# Mutating a minibinder against a MoaD/ThiS family protein

The target is a MoaD/ThiS family protein from a Chloroflexota bacterium. Its binding site combines a face of β-strands with neighboring loops, and the binder is a helical protein of 71 residues.

Target sequence: MSISLHLYGTIAQHAGGKHIATLTIPLEGTTTVRELLARFSIPPEETGLVFINAVLHDLPGLHLSLDDPVHDGDHVGIFAADYVWPYQYRGGAPMSSKLAAYTQTHDYLRHRPREAQ

Starting binder: GNEFVEALFHESPQAALNEQEGPMKYFRKAIKKARKKGDKEGEREYREELRESQRLYAELREKKAALEAAQ

A model of the two together, with the target as the first chain:
Amino acid sequence: MSISLHLYGTIAQHAGGKHIATLTIPLEGTTTVRELLARFSIPPEETGLVFINAVLHDLPGLHLSLDDPVHDGDHVGIFAADYVWPYQYRGGAPMSSKLAAYTQTHDYLRHRPREAQ
Amino acid sequence: GNEFVEALFHESPQAALNEQEGPMKYFRKAIKKARKKGDKEGEREYREELRESQRLYAELREKKAALEAAQ
């Protein structure tokens, strides 16, 4: 049992990369995003976007994905929080049910510069 | 500049395409502002930047189509 893990930005340094780390890591039993980060001593507050199998599970500053499960064969991509500003992500990926429900309130989108003016 | 878009492409090709639309929108606005000011050199430079941004978008579209065909 294993996953493909991709780390982008400063958090890649926790796994020996400069700006990108690409890893195949073993899984034993049930694993969450939180436990995955803990394996590399990555503080959750350093993470931003989180993708699992091309589905967006998290945005900078929210940390909604920490208890989301990761399974055998998953492709997991995690971006450092400062790799993209919290309101600069333009969408395009499908969202997890949890993230989709959160974004229905539009709290995250209300901080966009255009709406603030 | 394009490092985030390239990383995003590995995670979600459609998200990368959406992100590349940002520079295109920016340069369209910059062209309009330069035309209103009579800044012809600025307008020319922004049109070149817009063309490059559109070319990068087209390349991402081709890469996405190639990945989908290889499924």

All structures and binding effects described here are predictions, and none has been measured. Each mutant is compared with the parent, the best design so far. Mutations always refer to the binder.

## L8V + E19L

Binder L8 rests against target F51 and Y89, while E19 hydrogen-bonds to the backbone of target R90. The mutant scores below the parent and has no reliable pose. Valine's shorter reach or leucine's inability to form a side-chain hydrogen bond could be responsible.

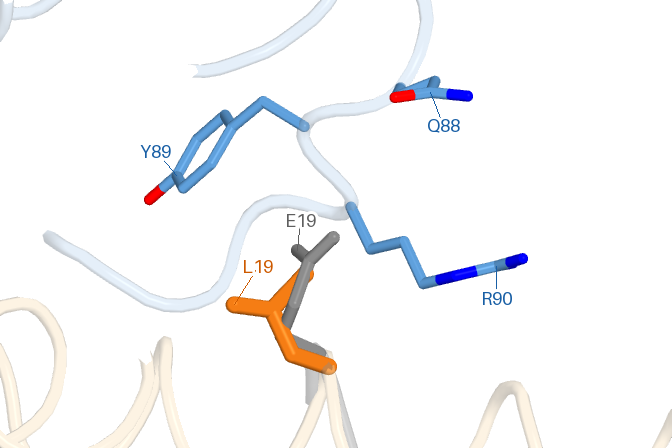
E19L overlaid on the parent's pose near target Q88, Y89 and R90, with the old side chain gray, the new one orange and the target blue. Dashes in these pictures mark polar contacts in a single prediction; some don't hold up in repeat predictions, and the text doesn't count them.

## E3D + L8A + N18S

Besides L8, this changes E3, which grazes target Y83, and N18, which hydrogen-bonds to the target G91 backbone. Predicted affinity is much lower, and the model cannot place the binder confidently. Alanine probably leaves a gap beside the target's aromatic rings, though N18S may also contribute.

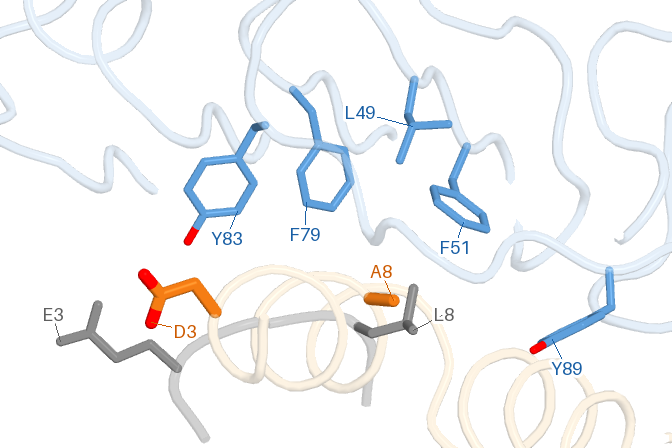
L8A and E3D with target L49, F51, F79, Y83 and Y89.

## A7I + N18A

Binder A7 lies against target Y8 and F79, and N18 against target G91. This pair underperforms in silico, leaving the pose uncertain. Isoleucine may crowd the rings, while alanine cannot make asparagine's hydrogen bond.

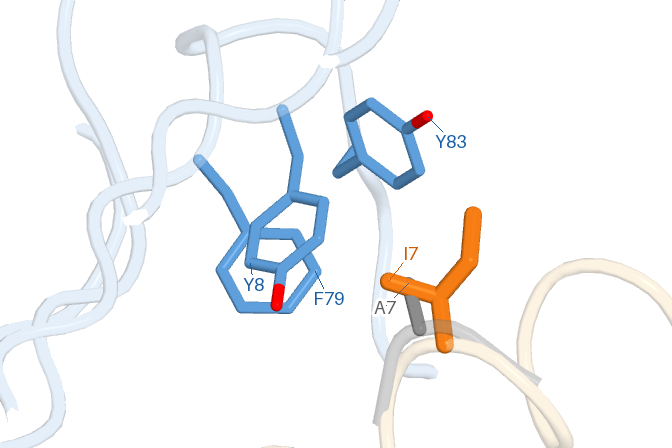
A7I beside target Y8, F79 and Y83.

## E11D + E19K

Binder E11 hydrogen-bonds to target Y8 and H75 and touches F51, G77 and F79. E19 meets target R90. The predicted effect is strongly negative, with no dependable pose. Aspartate, one methylene shorter, may miss its partners, and lysine brings positive charge toward an arginine.

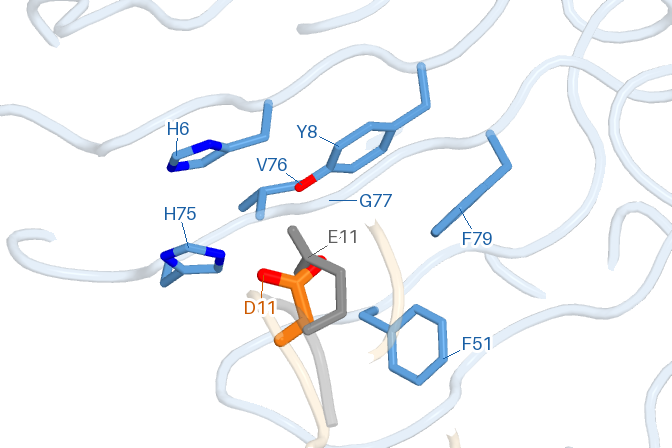
E11D overlaid on the parent's pose among target Y8, F51, H75 and F79.

## E19Q + L56V

Binder E19 bonds to the target R90 backbone, whereas L56, in helix 3, has no stable target contact. The mutant is predicted to boost binding and becomes the parent. Q19 bonds to the backbones of target Q88 and R90 and touches Y89, although binder N18 loses its hydrogen bond. Unlike glutamate, an amide can both donate and accept hydrogen bonds, which plausibly suits an exposed backbone. L56V is not tested separately.

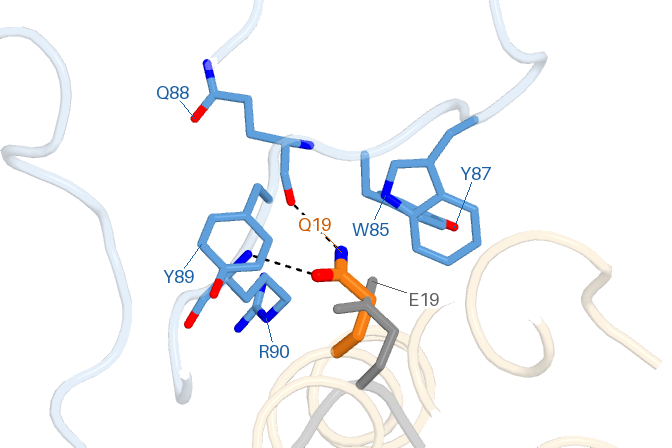
E19Q beside target Q88, Y89 and R90.

## G1A + E3D + E41K

Binder G1 and E41 make no lasting contact, and E3 only brushes target Y83. The mutant outperforms the parent in silico, so all three mutations are kept. A1 now grazes target Y87, D3 still brushes Y83, and K41 stays off the interface. These contacts do not explain the gain.

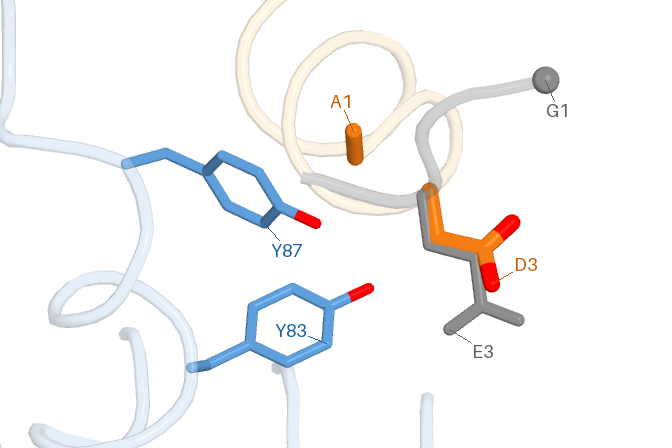
E3D and G1A near target Y83 and Y87.

## N18Q + Q19N

In this parent, N18 again bonds to the target G91 backbone, and Q19 to those of Q88 and R90. Swapping the amides scores far below the parent and yields no trustworthy pose. The chemical groups are unchanged, so side-chain reach probably matters at one or both positions.

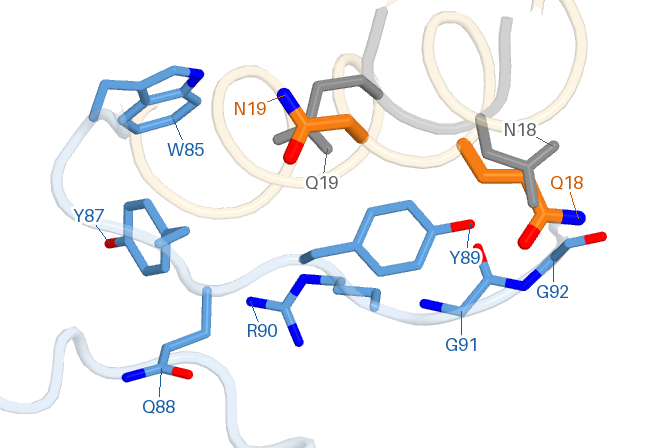
N18Q and Q19N along target Q88 through G92.

## N18V + P23A

Binder N18 bonds to target G91, while P23, in helix 2, makes no consistent contact. Predicted affinity is higher, and both mutations are carried forward. V18 lies across target R90, G91 and G92, and A23 meets W85 and P86. Binder A1 and F4 also reach target W85, and binder K25 no longer sits near the like-charged target R90. Valine may fit well over the exposed glycines, and removing proline may help the helix settle.

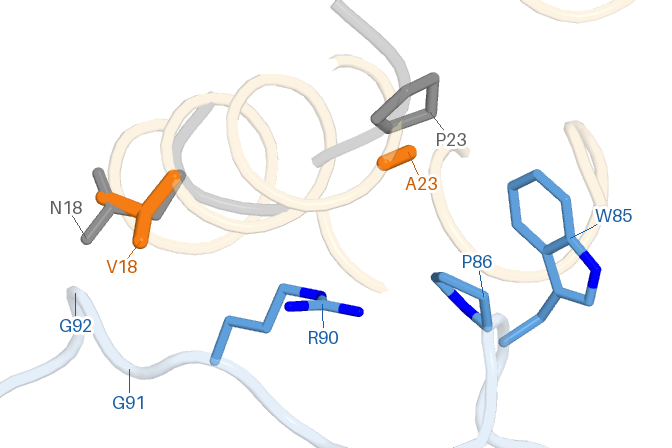
N18V and P23A with target W85, P86, R90, G91 and G92.

## F4M + V18N

Binder F4 nestles among target L49, F79, Y83, V84 and W85, and V18 covers target R90 through G92. The mutant is predicted to diminish binding sharply. M4 retains only Y83 and V84, while N18 contacts only G92, hydrogen-bonding to its backbone. That bond apparently cannot offset the lost packing.

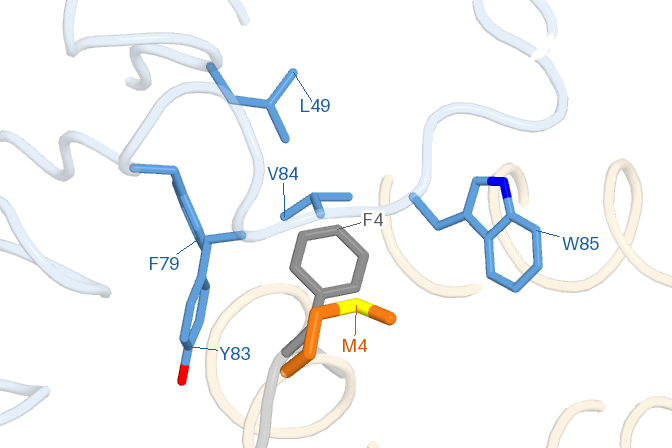
F4M among target L49, F79, Y83, V84 and W85.

## Y26F + R51E

Binder Y26 leans on target P86, and binder R51 has no regular target contact. The predicted effect is negative. F26 meets target Y87 and H111 instead, and Q19 loses its bond to the target Q88 backbone. Either the missing hydroxyl or the distant charge reversal might unsettle this edge of the interface.

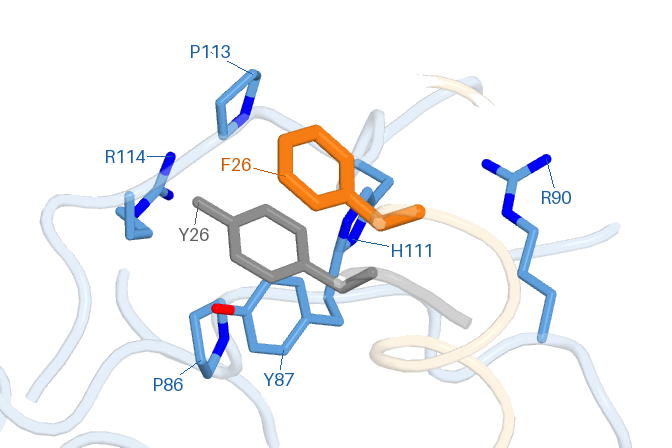
Y26F near target P86, Y87 and H111.

## D3F + A7L

Binder D3 skims target Y83, and A7 sits against target Y8 and F79. The mutant underperforms badly in silico. F3 only grazes target I20 and Y83. L7 adds a contact with Y83, but the binder shifts and F4 loses target V84. Together with A7I, this suggests limited room at position 7, although neither substitution is tested alone.

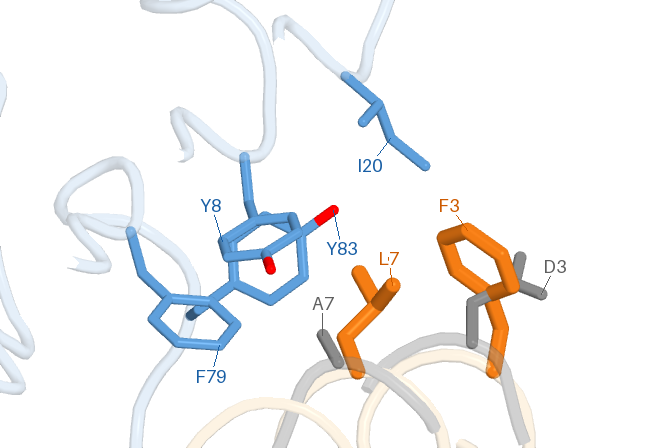
A7L and D3F with target Y8, I20, F79 and Y83.

## V5A + Y26F

Binder V5 has no persistent target contact, and Y26 rests on target P86. This combination scores above the parent and replaces it. F26 stays on P86, A5 remains off the interface, and A23 loses target W85. Y26F has now given opposite outcomes on the same parent, so the accompanying mutation appears to matter. Alanine's preference for helices could help, but the contacts offer no clear explanation.

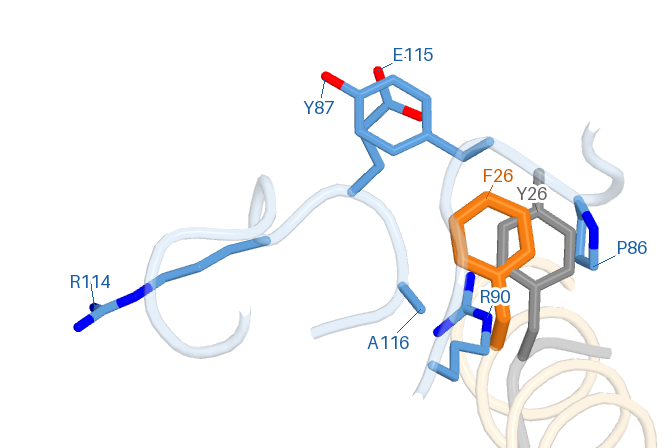
Y26F near target P86, Y87 and R90.

## L8I + A15R + Q19M

Binder L8 touches target F51 and Y89, A15 lies against target G92 and A93, and Q19 now bonds to the target backbone at W85, Q88 and R90. Predicted affinity is far lower, and no convincing pose emerges. Isoleucine changes the branching, arginine may be too bulky, and methionine lacks the amide, so any of them could be costly.

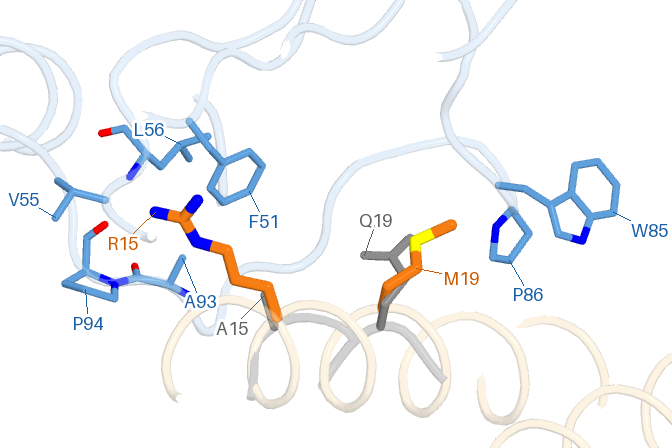
Q19M and A15R overlaid on the parent's pose near target F51, W85, P86 and A93.

## H10T + S12F

Binder H10 contacts target H6, while S12 lightly touches target F51, G92 and A93. The pair is predicted to diminish binding greatly, and its placement is unresolved. Phenylalanine may not fit where serine does, and threonine may fall short of H6.

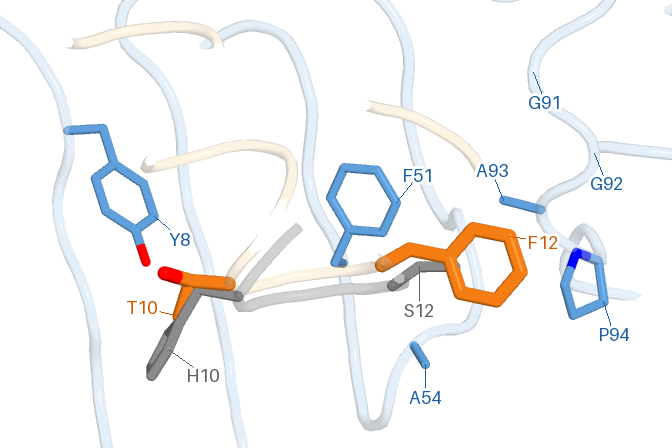
S12F and H10T with target Y8, F51, G92 and A93.

## A1N + F4L

Binder A1 touches target W85, which also borders the hydrophobic patch around F4. The mutant scores well below the parent. N1 loses steady contact, and L4, like M4 earlier, keeps only target Y83 and V84. The repeated pattern suggests that spanning this patch takes a broad ring.

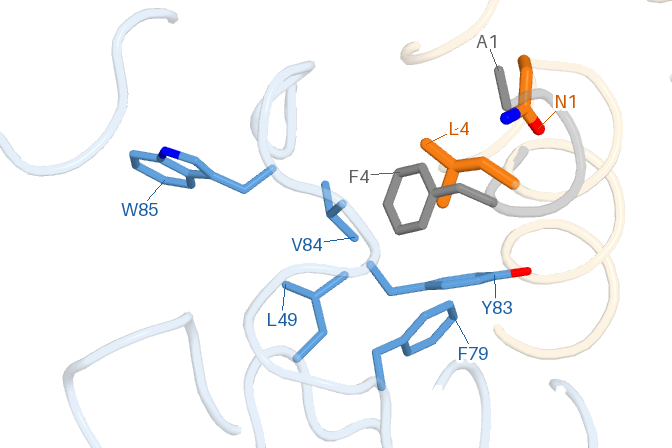
F4L and A1N with target L49, F79, Y83, V84 and W85.

## L8E + Q19N + F26L

Binder L8 contacts target F51 and Y89, Q19 bonds to the target loop's backbone, and F26 covers target P86. The predicted effect is large and negative. In a shifted pose, E8 bonds to target Y83 and Y89 but leaves F51, N19 trades the bonds to Q88 and R90 for contact with W85 and Y89, and L26 moves to Y87. The new polar contacts seem a poor replacement for the original fit.

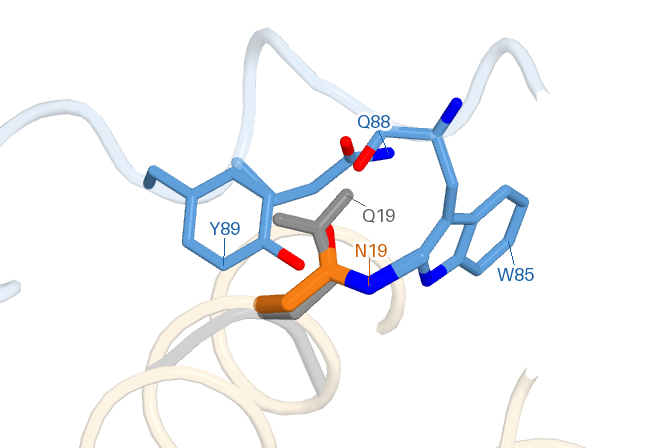
Q19N near target W85, Q88 and Y89, with the parent overlaid on the new pose.

## The resulting design

The best design is the V5A + Y26F mutant, which carries G1A + E3D + V5A + N18V + E19Q + P23A + Y26F + E41K + L56V. It scores far above the starting binder, and its interface is predicted with confidence.

Final binder: ANDFAEALFHESPQAALVQQEGAMKFFRKAIKKARKKGDKKGEREYREELRESQRVYAELREKKAALEAAQ

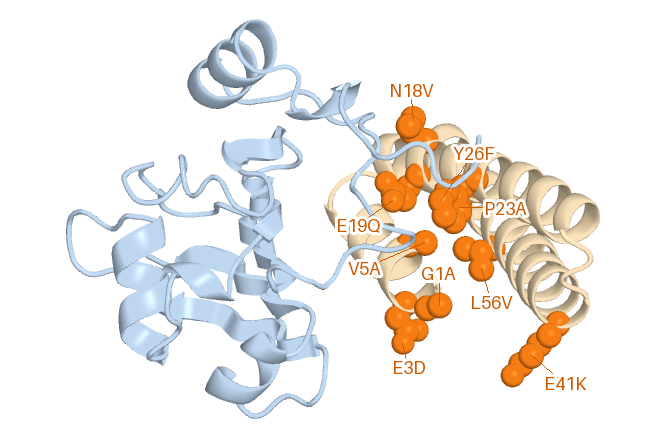
The final complex, with the target pale blue, the binder pale orange and the mutated side chains as orange spheres.

## What this target wants from a binder

Because the mutations come in groups, these preferences are inferences. In helix 1, the predictions favor phenylalanine at binder position 4 for the patch around target F79 and Y83, alanine at 7 against target Y8 and F79, and leucine at 8 against target F51 and Y89. Glutamate at 11 supplies the reach to hydrogen-bond with target Y8 and H75.

In helix 2, they favor small or compact nonpolar residues at 15 and 18 over target R90 through A93, and glutamine at 19 to bond with the loop backbone. Binder A23, F26 and F27 cover target P86, with F27 also meeting W85.

The predictions argue against added bulk at binder positions 7, 12 and 15, shorter side chains at 11 and 19, and replacing F4 or L8. They also give little support to trading close packing for a new hydrogen bond.